The target was pantothenate kinase from Aquificaceae.

Target sequence: MKVYNKEDLSYKNIVVLEDGKPPEKIEVTEDIIKIYSSRKVFEIPAKSLRGKAILDRLNYQGELTQEIYI

Starting antibody Fv, its heavy chain (HC) and light chain (LC) each numbered sequentially: VH: EVQLVESGGGVVQPGGSLRLSCAASGFTFSNYLMHWVRQAPGKGLEWVSVILPGKGTTYYADSVKGRFSISRDDSKNSLYLQMNSLRTEDTALYYCAKEDPSTLTSSGGFSTILDVWGQGTTVTVSS VL: QSVLTQPPSASGTPGQRVTISCSGSSSNIGYSGVNWYQQLPGTAPKLLIYSNNKRPSGVPDRFSGSKSGTSASLAISGLQSEDEADYYCAAESSSGRVVFGGGTKLTVL

Computed backbone of the complex, before any changes:
């Protein structure tokens, strides 16, 4: 399991649509991505198209100038 | 306003090639999954391909795998479909479509949401 | 043969309620949320329902969707002549592909 806390999410420019804020935490297992908002935990399959796109964003090493909404 | 405008369609012979383009505006193109979907005359919708943001991972329908290549140029807000070894069954109206980032829903689960479509560009493959 | 099965046609009279079914499997409808697209004659498809039962801005509340197990349904209440169109269900498969139903032509009598 890999855990992305707020420090790890710096410069990723990710916004959770449910609360309009950056996620508190993202946890990644082989099968599931858990996204923690201020109020809820969302799950998406890691192997889904959207799950793979989230992982690509988390693994991106360059600067990002635009937000994504999840 | 989000807009997608396809171009590059035409008439080609079997075995020929075409390159389709899709110009995007009104959203941050580089952060979105982008799709091609086609519709043969009088037929239903058929998904063709997707390209993911970031490193640009691609997936294809079996019917086009090995012949079509999806790509993107984020600096030009543009999506492309290179179509090689065209066959008569590739004759269709080709749409580009934008995936909506709202896939996280508490009650509906995840899904691939194609929220904006272009008008399409026509590809005719005939001898 | 489409991966998701829809009836090829449906009909109703103005004011009636019509449902359109979409049948899949555990690897698509049982795996992901279901979207519905409306295609008016001569136009591009338009998102009508997403995530099983949610409506985009501008879609009247007489359109509704539901999902149970590996099947989904689109319902149109208060049927109007402008609802005459083709309707497609869609889902994502566990193999990372987007799959569509074969489409249903709705006729308003």
């Amino acid at each position: 399991m890999k855990v992305y806390n707020k420090e790890d999410l710096s410069y990723k420019n990710i916004v959770v649509l449910e609360d309009g804020k950056p996620p508190e935490k993202i946890e990644v297992t082989e099968d599931i991505i858990k996204i923690y908002s201020s109020r809820k935990v969302f799950e998406i399959p890691a192997k889904s198209l959207r799950g793979k796109a989230i992982l690509d964003r988390l693994n991106y090493q360059g600067e990002l100038t635009q937000e994504i909404y999840i | 306003e989000v807009q997608l405008v396809e171009s590059g369609g035409g008439v080609v012979q079997p075995g020929g090639s075409l390159r389709l383009s899709c110009a995007a505006s009104g959203f941050t193109f580089s952060n979105y999954l982008m799709h091609w979907v086609r519709q043969a005359p009088g037929k239903g919708l058929e998904w063709v391909s997707v390209i993911l943001p970031g490193k640009g991972t691609t997936y294809y329908a079996d019917s086009v795998k090995g012949r079509f290549s999806i790509s993107r140029d984020d600096s030009k807000n543009s999506l492309y479909l290179q179509m090689n070894s065209l066959r008569t069954e590739d004759t269709a109206l080709y749409y580009c479509a934008k995936e909506d980032p709202s896939t996280l829903t508490s009650s509906g689960g995840f899904s691939t949401i194609l929220d904006v479509w272009g008008q399409g560009t026509t590809v005719t493959v005939s001898s | 043969q489409s991966v998701l099965t829809q009836p090829p046609s449906a009909s109703g009279t103005p004011g009636q309620r019509v449902t359109i079914s979409c049948s899949g499997s555990s690897s698509n409808i049982g795996y992901s949320g279901v979207n519905w697209y409306q295609q008016l004659p001569g136009t591009a498809p338009k998102l009508l329902i997403y995530s099983n039962n949610k409506r985009p801005s501008g879609v009247p509340d007489r359109f509704s969707g539901s999902k149970s197990g590996t099947s989904a349904s689109l319902a149109i209440s208060g049927l109007q002549s402008e609802d005459e169109a083709d309707y497609y269900c869609a889902a994502e498969s566990s193999s990372g592909r987007v799959v569509f139903g074969g489409g249903t032509k709705l006729t308003v009598l």

All structures and effects here were computed, and a prediction rather than an assay decided each outcome.

The first step was LC G96L in CDR-L3, where glycine had only grazed target L49 (residues without a chain label are the target's). For this mutation, predicted binding was much higher, and the variant became the incumbent. Leucine packed against K47, S48, L49 and K52, while LC Y31 gained a hydrogen bond to the K47 backbone. The added side chain probably filled vacant space at the start of the target helix.

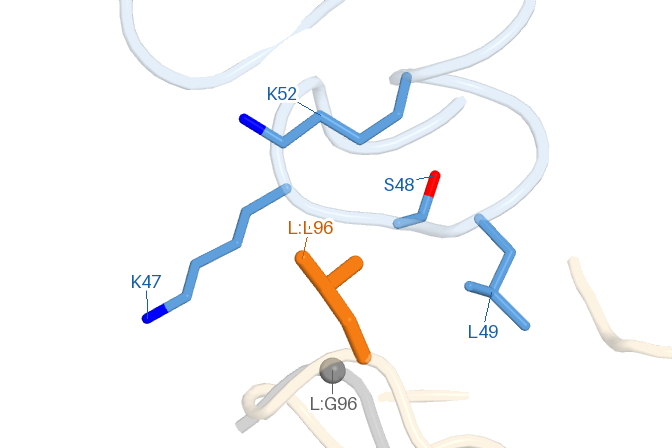
LC G96L beside K47, S48, L49 and K52, with the old residue gray, the new one orange and the target blue. The close-ups each come from a single predicted structure, whose polar contacts are dashed; the description keeps to bonds found in a majority of the models.

HC E99Q+T105N altered CDR-H3, where the glutamate formed a salt bridge with R50 and the threonine brushed F42 and E43. Applied to the incumbent, the pair was predicted to be neutral for binding and was not kept. Glutamine barely reached R50, and asparagine barely reached F42. The salt bridge apparently contributed little, unless the two mutations offset each other.

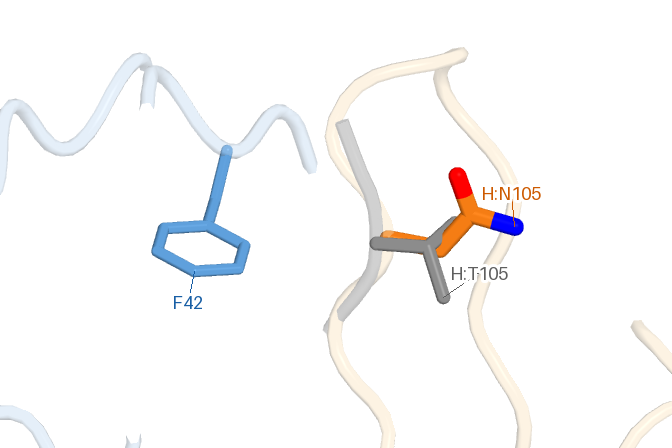
HC T105N near target F42.

In HC G54F+P101L, the CDR-H2 glycine had no steady contact, whereas the CDR-H3 proline packed on L17, Y69 and I70 and hydrogen-bonded to R50 through its backbone. The combination was a predicted gain for binding and became the incumbent. Phenylalanine reached R57 and I68; leucine kept the backbone bond and shifted its packing to R50. Both plausibly covered nonpolar surface, including the arginine stems, but neither was tested alone.

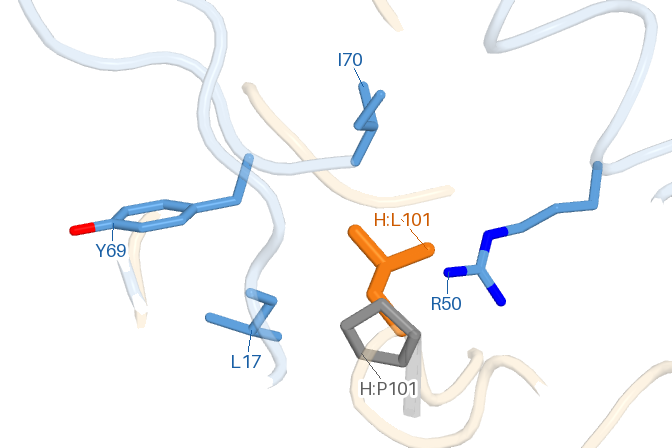
HC P101L with target L17, R50, Y69 and I70.

HC K55H+D100L+LC L96V replaced a CDR-H2 lysine resting on D56, a CDR-H3 aspartate skimming R50, and the leucine against S48, L49 and K52. Following these mutations, the binder was expected to bind less tightly, and the incumbent stood. The pose shifted. Histidine hydrogen-bonded to D56 and packed on N59 and Y60, but HC L100 had no steady partner, LC V96 lacked the S48 contact, and HC L52 left A53. The new bonds may not have repaid the disturbed packing.

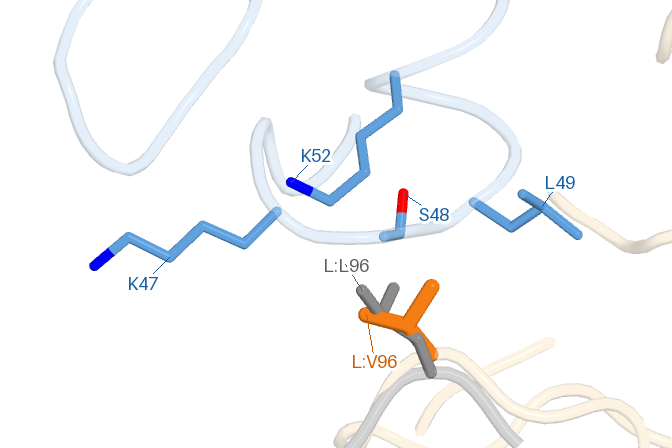
LC L96V beside target K47, S48, L49 and K52.

HC K55L+T58A+E99Q changed the same lysine on D56, a CDR-H2 threonine without steady contact, and the glutamate, by now barely touching R50. Carrying all three, the binder was predicted to attach more firmly, and it took over as incumbent. Leucine packed on D56 and Y60, alanine stayed out of contact, and glutamine remained marginal. A nonpolar neighbor might suit the Y60 ring, although the gain could not be assigned to one mutation.

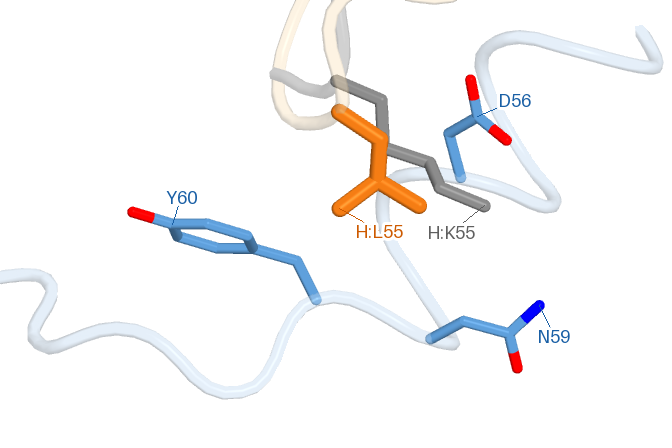
HC K55L with target D56, N59 and Y60.

HC S106N+G108D involved CDR-H3 residues that only skirted the strand region, serine at K40, V41 and F42 and glycine at E43. The pair seemed to leave predicted affinity intact and was set aside. Asparagine grazed E43, and aspartate found no steady partner. This stretch of the loop probably lay too far out to matter much.

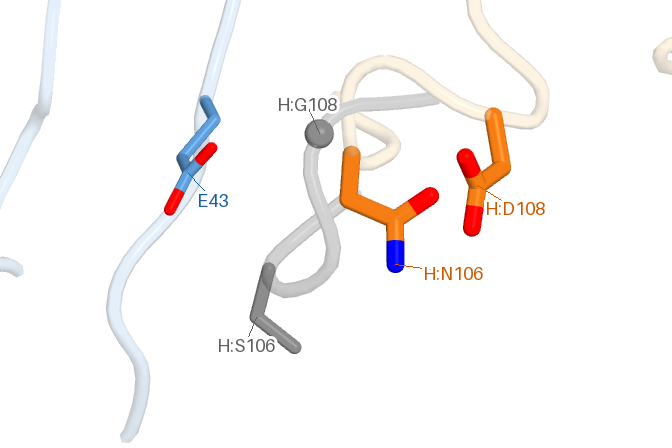
HC S106N+G108D near target E43, with the old binder laid onto the new pose.

HC L33G+F54Y+L104Y touched all three heavy-chain CDRs. HC L33 had packed on L49 and A53, HC F54 on R57, Y60 and I68, and HC L104 on F42, I44 and R50. For this set, computed binding was far lower, and it was discarded. HC Y54 hydrogen-bonded to R57 and packed on D56, Y60 and L64, but glycine made no steady contact and HC Y104 exchanged its former partners for L17. Losing two hydrophobic supports was the likeliest cause, leaving the merit of HC F54Y unresolved.

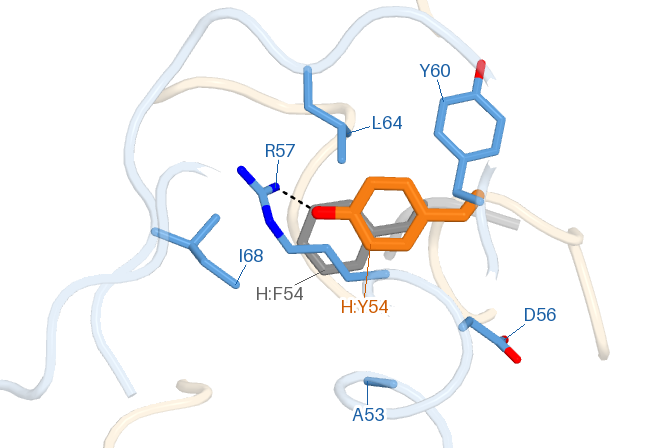
HC F54Y among target A53, D56, R57, Y60, L64 and I68.

HC L104I+LC E92G+S94Y again replaced the leucine on F42, I44 and R50. In CDR-L3, the glutamate had packed on S48 and L49 and hydrogen-bonded to the L49 backbone, while the serine grazed K47. Applied together, the mutations were predicted to be severely detrimental and were dropped. No reliable pose emerged, so new contacts could not be read. Removing the glutamate's bond was a plausible cause, as was poor fit of either other side chain.

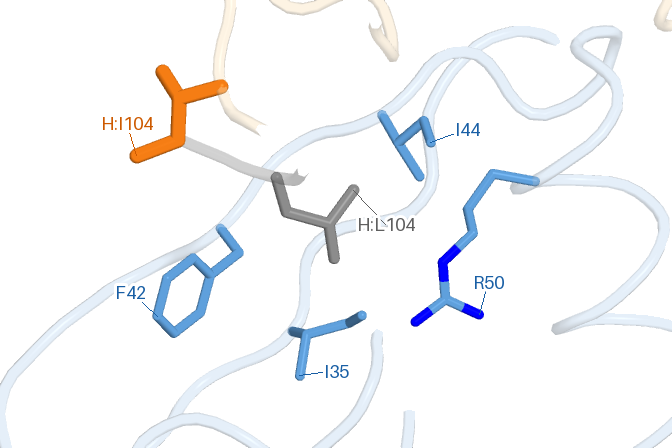
HC L104I near target I35, F42, I44 and R50, with the variant laid onto the earlier design's pose.

HC G109N changed a CDR-H3 glycine that scarcely touched E43. It was binding-neutral in the prediction, and the incumbent remained. Asparagine made no steady contact and presumably faced solvent. Small additions elsewhere, including HC L104 against I35, brought no clear benefit.

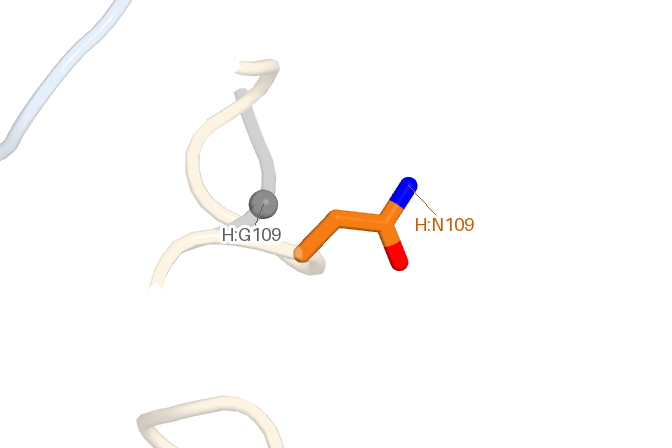
HC G109N, with no target residue close enough to be drawn.

HC L104K changed only the leucine lying on F42, I44 and R50. Following this mutation, the binder was predicted to hold the target less tightly, and it was not retained. Lysine merely brushed L17, and HC F110 lost I44. A positive charge was probably ill suited to a hydrophobic patch bordered by arginine. Since tyrosine had also left this patch, fit likely mattered as well as charge.

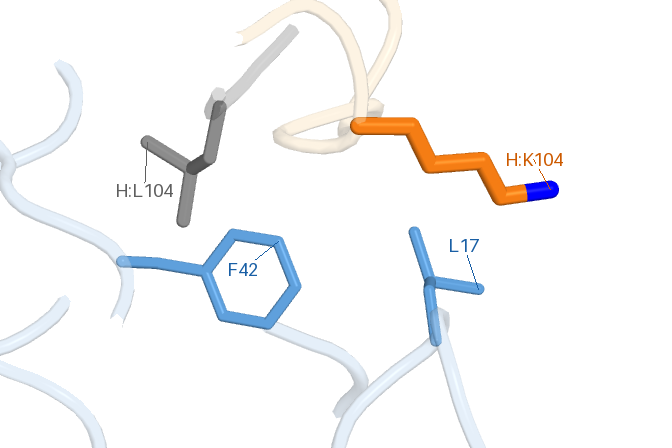
HC L104K with target L17 and F42, the old binder laid onto the new pose.

HC L55G removed the side chain packed against D56 and Y60. Carrying glycine, the binder was expected to attach with about equal firmness, so leucine stayed. Glycine made no steady contact, while HC N31 picked up I68 and Y69 and HC S102 reached L17. Either these compensated or the leucine's packing was dispensable. The earlier gain from HC K55L+T58A+E99Q may thus have come from removing lysine or from the accompanying mutations.

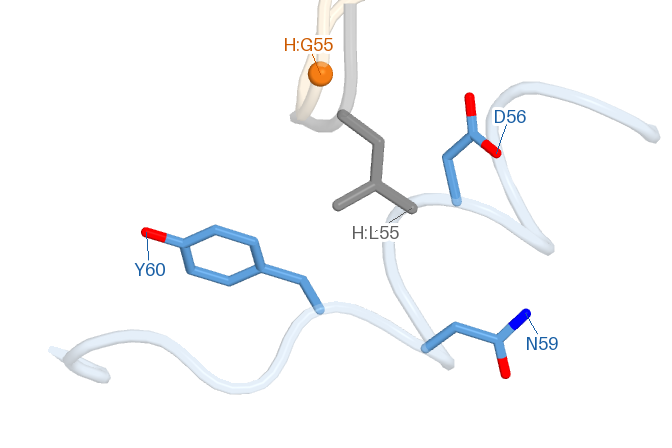
HC L55G beside target D56, N59 and Y60.

HC L33R+T105D+S106A replaced the CDR-H1 leucine on L49 and A53, along with two CDR-H3 residues that lightly touched the stretch from K40 to E43. The set seemed to diminish predicted affinity sharply and was rejected. The model could not place the binder with confidence. A long, charged arginine in a nonpolar site near R50 and K52 was an obvious suspect, but aspartate near E43 could also have contributed.

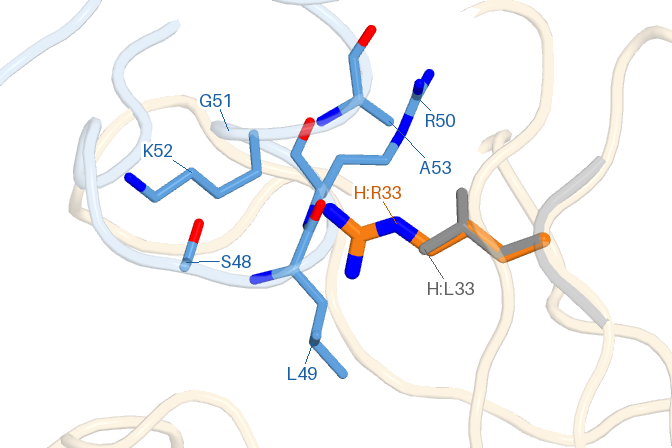
HC L33R beside target S48 through A53, with the variant laid onto the earlier design's pose.

HC T105K changed just the threonine grazing F42 and E43. For this mutation, modelled binding was much lower, and the incumbent held. Lysine grazed the same residues, so local contacts did not explain the drop. Farther away, CDR-H2 rearranged: HC P53 left A53, HC F54 traded I68 for L64, and HC L55 left Y60. A position that had tolerated asparagine in an earlier pair was evidently not free to take anything.

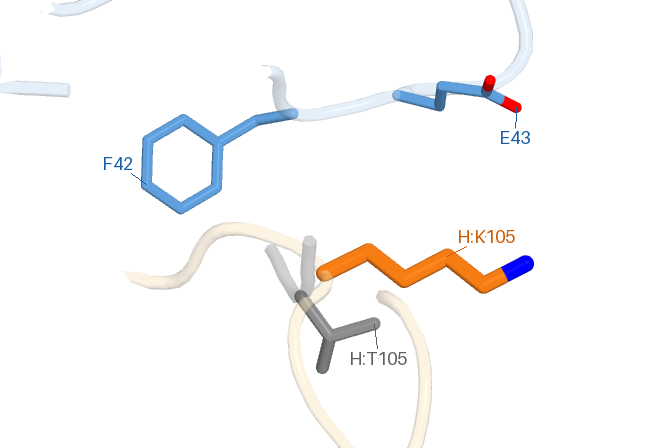
HC T105K near target F42 and E43.

HC T57S+Y59F trimmed two CDR-H2 residues, a threonine hydrogen-bonded to D56 and a tyrosine packed on L49. Applied to the incumbent, the pair was predicted to be strongly detrimental and was not adopted. Serine barely touched D56, while phenylalanine kept L49 and added K52. The threonine methyl may have oriented its hydroxyl for bonding, though this step could not separate the two mutations.

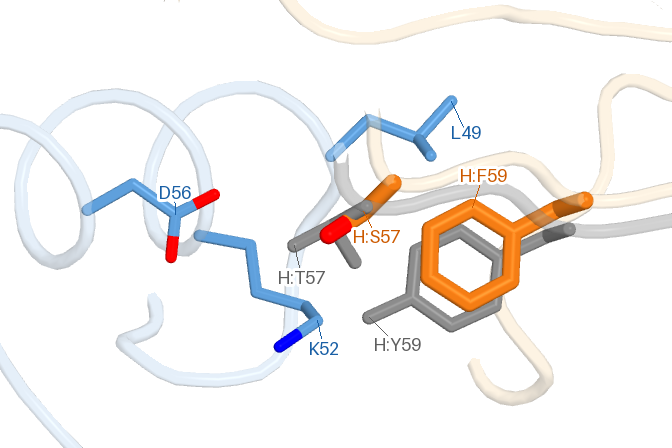
HC T57S+Y59F with target L49, K52 and D56.

HC L101W+LC L96Y enlarged two leucines, the first packed on and backbone-bonded to R50, the second lying against S48, L49 and K52. The pair was a large predicted loss for binding and went no further. Tryptophan kept R50 and added A53, I54 and I70; tyrosine gained K47 but gave up K52. Meanwhile HC L33 lost A53, HC F110 lost I44, and LC Y31 lost P45. The bulky rings probably made their contacts at the expense of the surrounding fit.

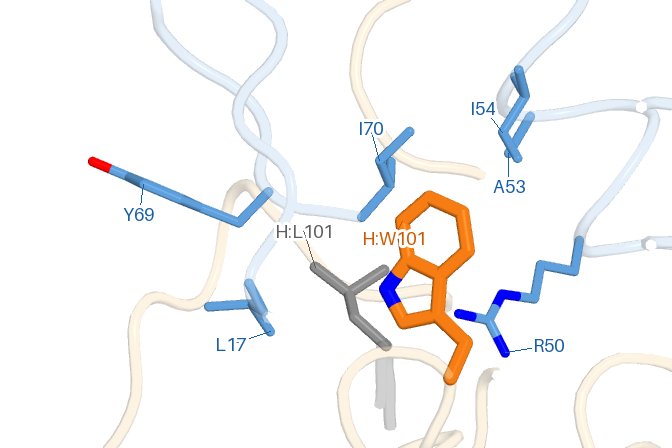
HC L101W among target L17, R50, A53, I54, Y69 and I70.

LC E92V replaced the glutamate that packed on S48 and L49 and bonded to the L49 backbone. Following this mutation, the binder was expected to bind far less tightly, and glutamate was retained. Valine made no steady contact, and the HC T57 bond to D56 also disappeared. Backbone amides at the start of a helix lack their usual partners, so the carboxylate probably served as a cap, something neither valine nor the earlier glycine could supply.

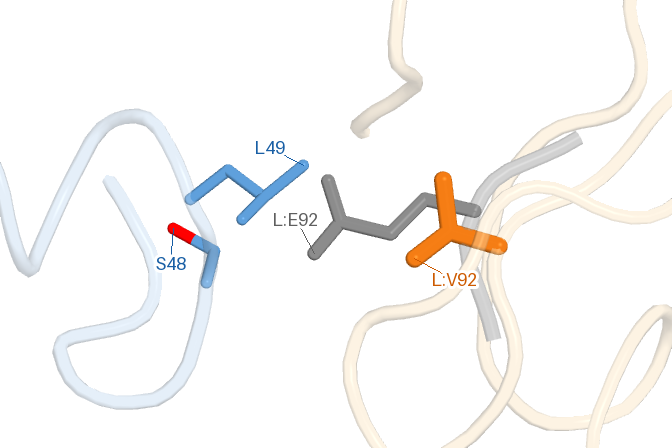
LC E92V beside target S48 and L49.

HC Y59F alone removed the hydroxyl from the tyrosine on L49. Carrying it, the binder was predicted to attach less firmly, leaving the incumbent in place. Phenylalanine packed on L49 and K52, while HC P53 lost A53 and HC L101 lost its packing on R50. The hydroxyl had shown no bond to the target, so its role was unexplained. The steeper drop with HC T57S+Y59F suggested that the threonine mattered too.

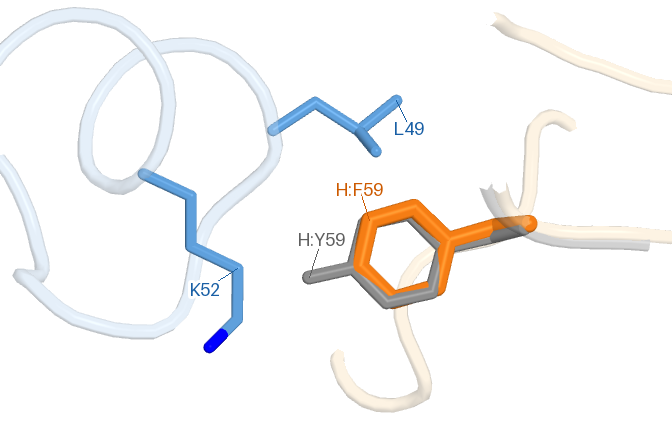
HC Y59F with target L49 and K52.

The best design overall carried HC G54F+K55L+T58A+E99Q+P101L and LC G96L. It had a confidently modelled interface and was predicted to bind far better than the starting antibody.

Final sequence: VH: EVQLVESGGGVVQPGGSLRLSCAASGFTFSNYLMHWVRQAPGKGLEWVSVILPFLGTAYYADSVKGRFSISRDDSKNSLYLQMNSLRTEDTALYYCAKQDLSTLTSSGGFSTILDVWGQGTTVTVSS VL: QSVLTQPPSASGTPGQRVTISCSGSSSNIGYSGVNWYQQLPGTAPKLLIYSNNKRPSGVPDRFSGSKSGTSASLAISGLQSEDEADYYCAAESSSLRVVFGGGTKLTVL

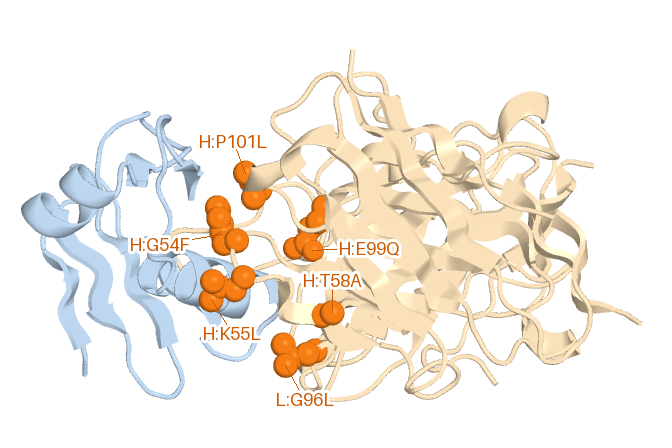
The whole final complex, with the target pale blue, the binder pale orange and side chains that differ from the start shown as orange spheres.

The predictions favored a close, mostly nonpolar fit around the target helix beginning at L49. HC L33, HC V50, HC Y59 and LC L96 surrounded that residue, and leucine in place of glycine at LC 96 gave the clearest single gain. The polar features worth preserving were glutamate at LC 92 for the L49 backbone and threonine at HC 57 for D56, with tyrosine preferred to phenylalanine at HC 59. On the flanks, the favored design placed leucine at HC 104 against F42 and I44, leucine at HC 101 against R50, and phenylalanine at HC 54 against R57, Y60 and I68.

HC 55 and HC 109 each tolerated a substitution, as did HC 106 and HC 108 together. The predictions argued against lysine at HC 104 or HC 105, loss of the LC 92 carboxylate and, on the evidence of combined mutations only, glycine or arginine at HC 33 and large rings at HC 101 and LC 96. Filling vacant space was favored only where the established contacts largely survived it.